The surface to be covered on CopZ, a copper chaperone from Nocardioides, is mostly helical. One helix presents small polar side chains, then a hydrophobic patch, then a cluster of acids, while the end of a second helix and nearby loops complete the site.

Target sequence: MATTTHTWRVSGMHCTSCSILIDEAVEELDGVTSSTTSLKKKLTTVTLDPAVCEPDRVVDAIRDAGYEATPATEHDLTPTRRSWFRRRATS

The starting design, an 89-residue minibinder: SNAEALLAPMRRVPSVDMLIRIMRRFMDPVRDVMENGPTERPVTPDDVRMMVAASREIGKSVPGGDSERFGRTQRELEDVAREFLRRNQ

In silico complex, binder last:
Amino acid sequence: MATTTHTWRVSGMHCTSCSILIDEAVEELDGVTSSTTSLKKKLTTVTLDPAVCEPDRVVDAIRDAGYEATPATEHDLTPTRRSWFRRRATS
Amino acid sequence: SNAEALLAPMRRVPSVDMLIRIMRRFMDPVRDVMENGPTERPVTPDDVRMMVAASREIGKSVPGGDSERFGRTQRELEDVAREFLRRNQ
Repeated sequence: MATTTHTWRVSGMHCTSCSILIDEAVEELDGVTSSTTSLKKKLTTVTLDPAVCEPDRVVDAIRDAGYEATPATEHDLTPTRRSWFRRRATS
Repeated sequence: SNAEALLAPMRRVPSVDMLIRIMRRFMDPVRDVMENGPTERPVTPDDVRMMVAASREIGKSVPGGDSERFGRTQRELEDVAREFLRRNQ
């Protein structure tokens, strides 16, 4: 079983309920293992089996729920510690 | 008020089972905040009021065959909400 992870920036979310609604809508799709939506970061991260679920189906599910989804940027995908190596490069 | 911001998306949900899961899943961060304070999934009194209000409005349209199942979850949600609001207001 091979899964891949995909992240989208999502707009139109105003509360934790919105993030839950998105995760439930995405998790209804066949081939999706999990969906985690952060209201704080405005990101939805989905683990799916690409043999069953094309990532574009995730975008459609988010839009059908009433939100907008665009591909995550490099900035969005930076680990929670920003520039961690920058502080440690001189040691 | 932001009740419409949640209500419109919830009206688009295609099944009563999914609505029930959304309500149940919402209770988790609410309980978490009551037990542990600020968490990764923030919940405010307004968020809780919004979910309760949306569930009541949606409940008016739930088909009769599903009305009791929806109502049980709705009552559980309202119990959790009441405790949260008591502690945070």

All structures and outcomes here are computational predictions, with no experimental measurement behind them.

At the start, the binder's second helix lays I22 and F26 over the patch formed by target I20 and L21. Its R21 and R25 form salt bridges within the acidic cluster of target D23, E24, E27 and E28. Each variant is built from the incumbent, the best design so far, and compared with it. Residues belong to the binder unless marked as the target's.

Bearing the P42T swap, the binder is predicted to bind less strongly. The loop proline makes a backbone hydrogen bond to target T16, whereas threonine only grazes that residue. D47 gains a hydrogen bond to target T16, but M18, F26 and P29 each lose packing. Proline's rigidity may help hold the loop in position, and the starting design stays.

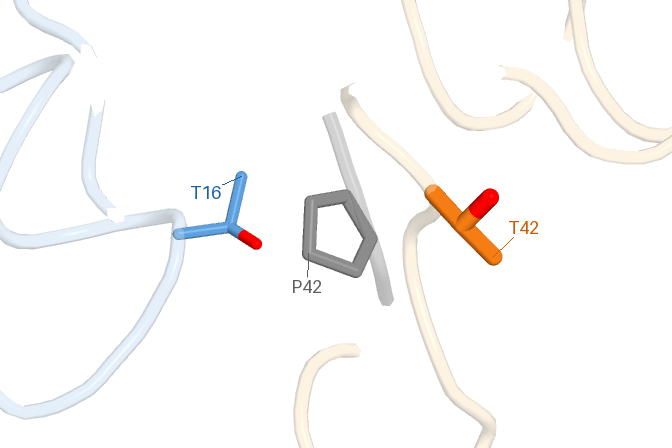
P42T beside target T16, with the old side chain gray, the new one orange and the target residue blue. In every panel, a dashed line is a polar contact in that particular model; only those that persist from model to model count as bonds in the text.

M51H, in the third helix, strengthens predicted binding. Methionine scarcely reaches target S17, while histidine rests against it and forms a hydrogen bond. P42 also picks up contact with target K40. A ring nitrogen is a natural partner for a serine hydroxyl, which plausibly explains the gain. This variant becomes the incumbent.

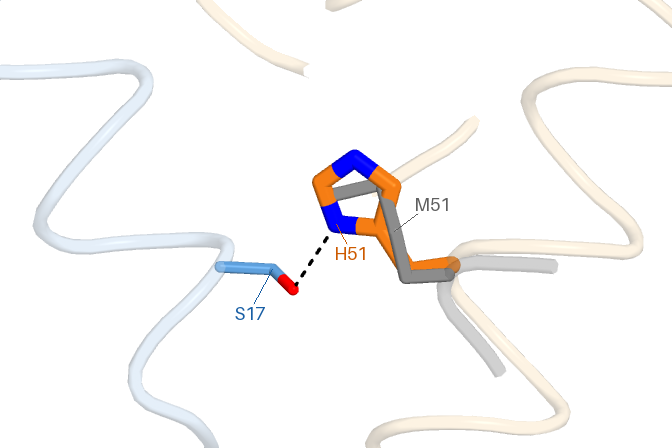
M51H beside target S17.

Applied together, M18I and R21Q are predicted to be highly detrimental to binding. In the incumbent's second helix, M18 lies against target E24, A25 and E28, and R21 forms salt bridges with both glutamates. The variant cannot be placed reliably on the target and is dropped. Losing a positive charge beside the acids could be responsible, as could replacing a flexible side chain with a branched one.

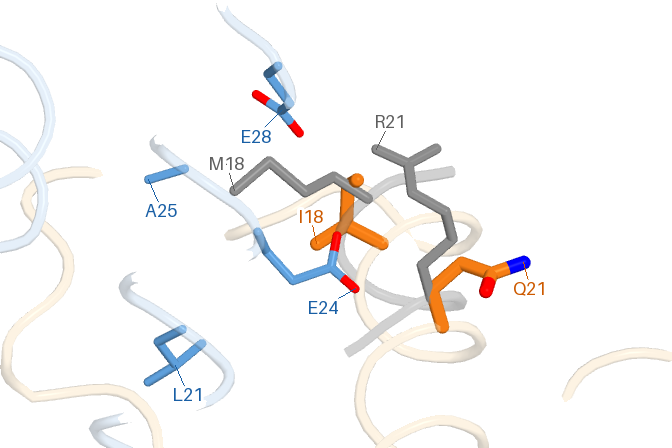
M18I and R21Q with target L21, E24, A25 and E28.

In this model, S61E appears to leave the binder worse at binding. Neither residue at this third-helix position keeps contact with the target. Elsewhere, F26 loses its packing with target S17, P29 with target T16 and P42 with target K40, but the contacts do not reveal why. Serine stays.

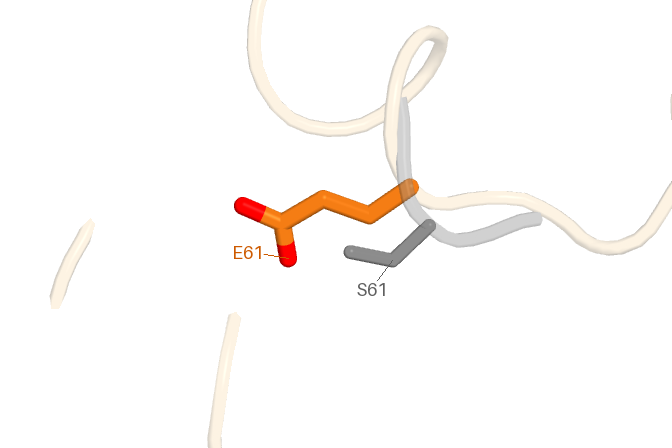
S61E, with no target residue near enough to draw.

The P29L variant is predicted to bind far worse. Proline in the second helix sits against target T16, while leucine only brushes target T16 and I20, and the binder shifts. M10 and R11 gain contacts with target A65 and D64 respectively, but R12 loses its hydrogen bond to target D64, and L6 and F26 come away from target S17. The rearrangement may cost more than it returns, and the incumbent stands.

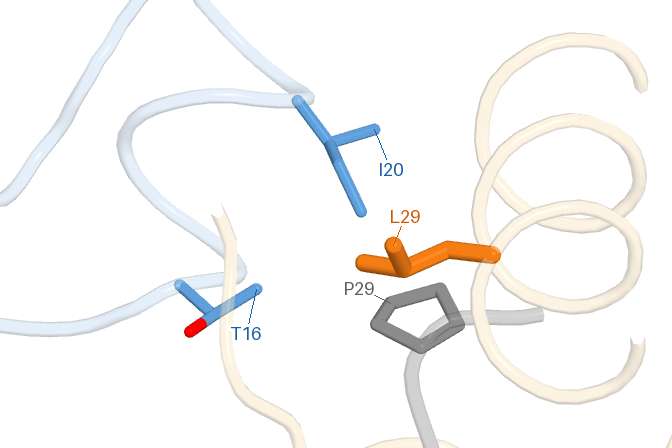
P29L with target T16 and I20.

If R41Q is made, the binder is expected to bind worse. The loop arginine leans on target T16, whereas glutamine merely skims target S19, T37, S38 and L39. Neighboring P42 loses its backbone hydrogen bond to target T16, and F26 and P29 lose packing. The swap seems to loosen this incumbent's hold around target T16 and is not kept.

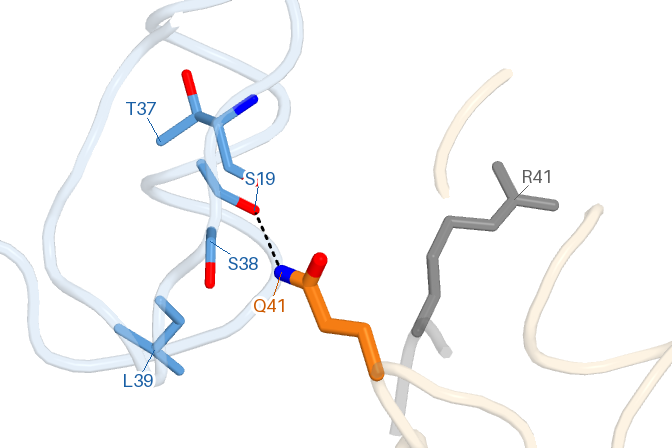
R41Q near target S19, T37, S38 and L39, with the old binder laid onto the new pose.

With F26H, the binder is predicted to bind much less strongly. Phenylalanine in the second helix covers target S17 and I20, and with histidine no dependable binding arrangement emerges. A smaller, more polar ring is probably a poor cover for isoleucine, so F26 remains.

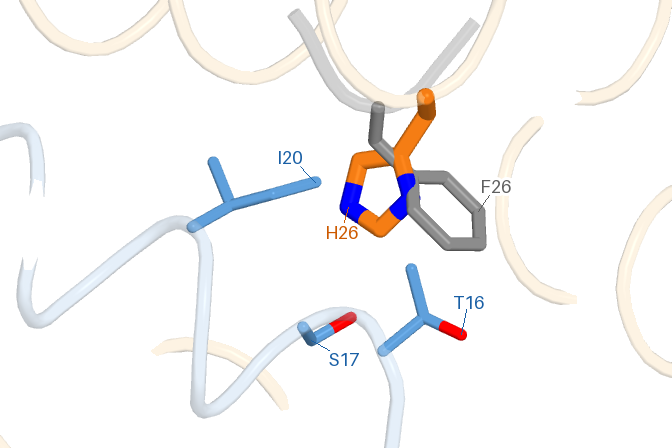
F26H with target T16, S17 and I20.

R12K and E40V together greatly weaken predicted binding. Arginine in the first helix touches target D64 and hydrogen-bonds to its backbone, while lysine simply rests on target A65. In the loop, valine gives up glutamate's faint contact with target K40, and F26, P29 and P42 also lose packing. The missing hydrogen bond is a reasonable suspect, but the two effects cannot be separated. Neither swap is kept.

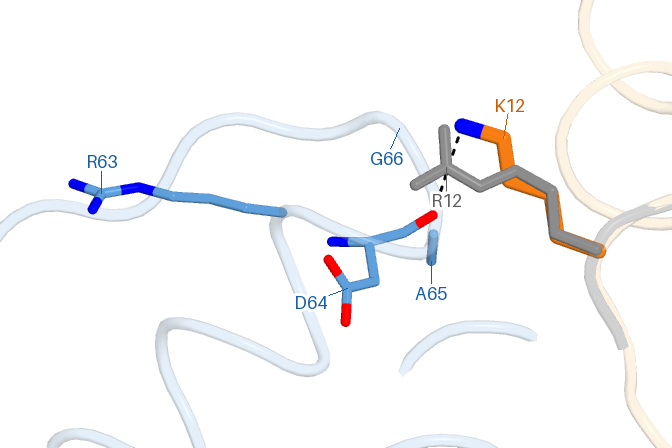
R12K with target R63, D64, A65 and G66.

Applied to the first helix, A5V is predicted to be roughly neutral for binding. Both residues lie against target H14, but alanine's backbone hydrogen bond to target Y67 disappears. Perhaps that bond contributes little, or valine's extra bulk compensates. The incumbent keeps alanine.

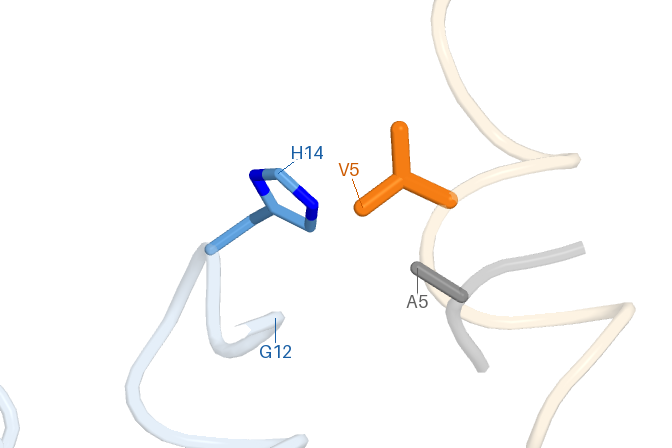
A5V with target G12 and H14.

As modelled, T39Y leaves the binder worse at binding. The loop threonine makes a backbone hydrogen bond to target K40, while tyrosine finds no lasting contact, and R21, F26 and P29 lose packing. A bulky ring may change the loop's shape, which is one way a side chain can disrupt a bond made by the backbone. Threonine stays.

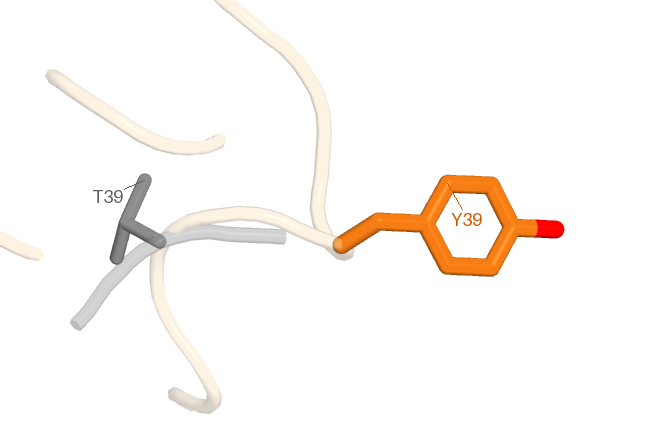
T39Y, with the old binder laid onto the new pose and no target residue near enough to draw.

The F26Q variant binds far worse in the prediction. Phenylalanine's contacts with target S17 and I20 give way to an uncertain placement of the whole binder. Two polar replacements have now fared alike, suggesting that this position needs a broad hydrophobic surface. F26 is retained.

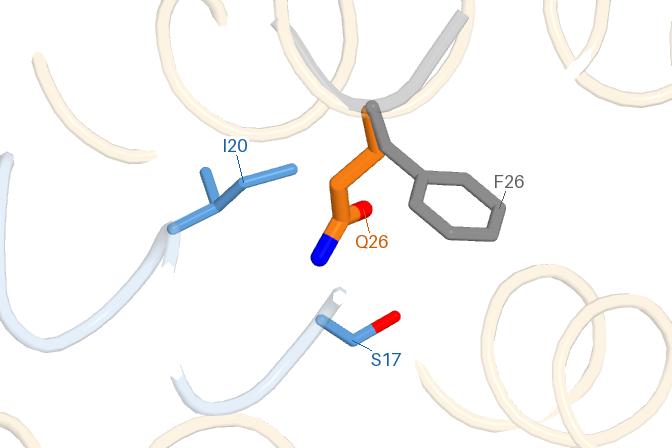
F26Q with target S17 and I20, the variant laid onto the earlier design's pose.

If H51F is made, the binder is expected to bind far worse. Phenylalanine still lies against target S17 but cannot form histidine's hydrogen bond, and R21, P29 and P42 lose packing. A ring alone seems insufficient, which supports a role for histidine's polar nitrogen. H51 stays.

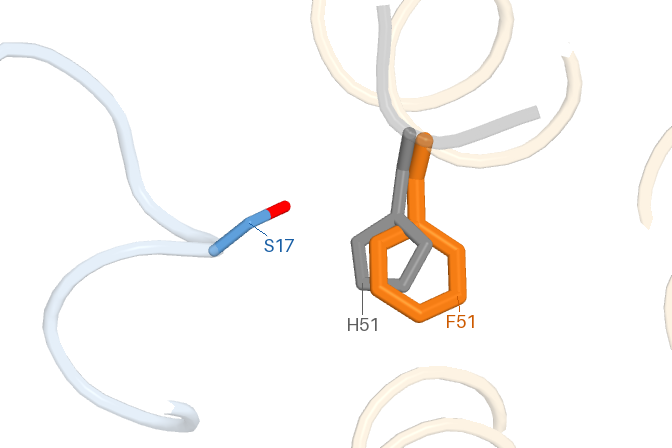
H51F beside target S17.

Bearing P9N, the binder is predicted to bind more strongly. Proline in the first helix nestles against target L21, A65 and Y67. Asparagine keeps the packing with target Y67 and adds hydrogen bonds to that tyrosine and to the backbone of target A65, something proline's side chain cannot do. D47 also gains a hydrogen bond to target T16. These bonds apparently outweigh packing lost at R21, F26 and P29, and the new incumbent carries M51H and P9N.

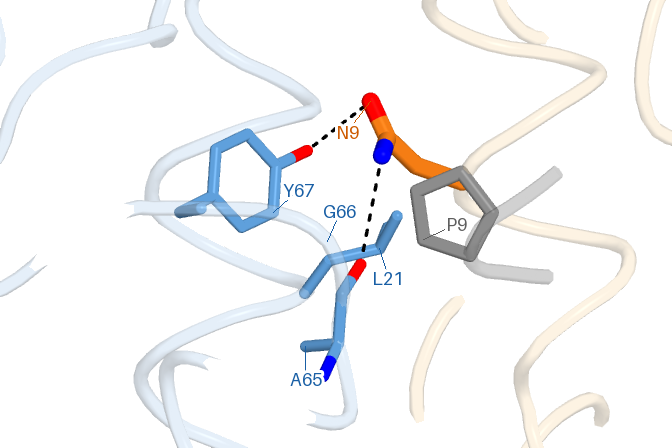
P9N with target L21, A65, G66 and Y67.

R41Q, made on this incumbent, leaves predicted binding about as it is. Here arginine has no persistent target contact to lose, and glutamine adds a hydrogen bond to the backbone of target T37. Earlier, the same swap removed contacts with target T16, which may explain the different outcomes. Arginine is kept.

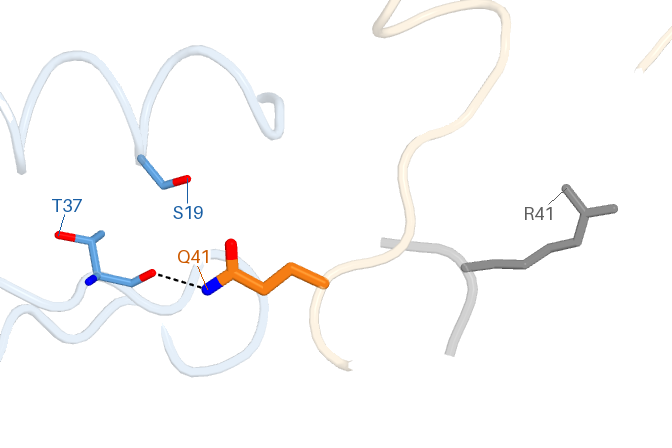
R41Q near target S19 and T37, with the old binder laid onto the new pose.

Applied to this binder, H51K is predicted to be severely detrimental. Histidine both touches and hydrogen-bonds to target S17, whereas the lysine variant has no reliable placement. Lysine can donate hydrogen bonds too, so its length, flexibility or charge may be the problem. Histidine stays.

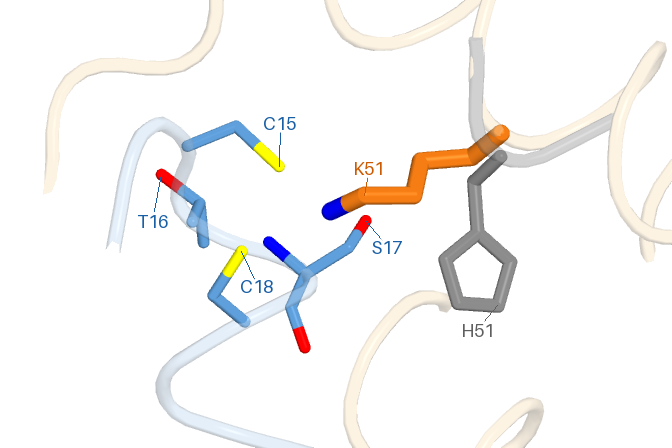
H51K with target C15, T16, S17 and C18, the variant laid onto the earlier design's pose.

In this model, P29L and S55M together appear to leave the binder better at binding, and both are carried forward. P29 has no stable target contact in this incumbent, and leucine only brushes target T16 and I20. Position 55, in the third helix, holds no contact before or after. D47 gains a hydrogen bond to the backbone of target T16, while H51 loses packing with target S17 but keeps its hydrogen bond. P29L alone fared far worse earlier, when proline had a contact to lose. Either the changed background or S55M could account for the reversal, so neither swap can take the credit alone.

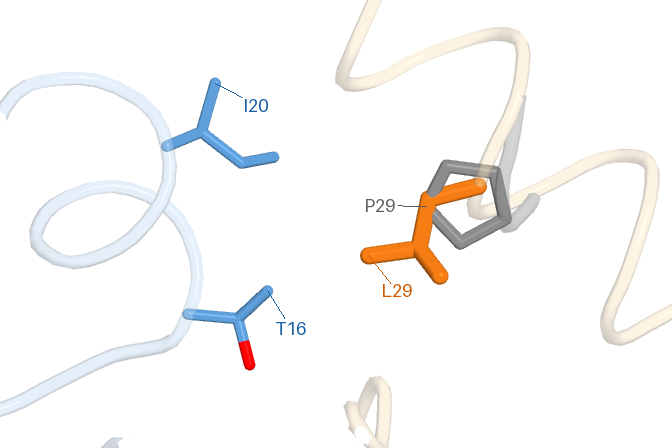
P29L shown with target T16 and I20.

The best design overall carries P9N, P29L, M51H and S55M, and is predicted to bind far better than the start, with a confidently modelled interface.

Final sequence: SNAEALLANMRRVPSVDMLIRIMRRFMDLVRDVMENGPTERPVTPDDVRMHVAAMREIGKSVPGGDSERFGRTQRELEDVAREFLRRNQ

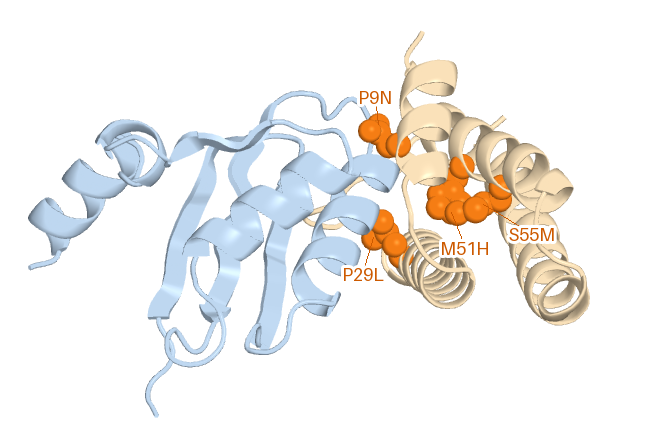
The whole final complex, with the target pale blue, the binder pale orange and side chains that differ from the start as orange spheres.

The predictions favor a hydrophobic center with well-placed polar partners around it. F26 covers target I20, and M10 and I22 cover target L21. M18 lies against target E24 and A25, while the positive charges of R21 and R25 meet the acidic cluster. On one flank, the amide of N9 hydrogen-bonds to target A65 and Y67, and R12 reaches the backbone of target D64. On the other, H51 offers target S17 a ring that can hydrogen-bond, while D47 and the backbone of P42 hold target T16.

The same predictions argue against polar replacements at 26, against methionine, phenylalanine or lysine at 51, and against T39Y, P42T and S61E. They also favor keeping R12, M18 and R21, although that evidence comes only from paired swaps. Positions 29 and 41 depend on context, and leucine at 29 is favored only in the design that also carries N9 and M55.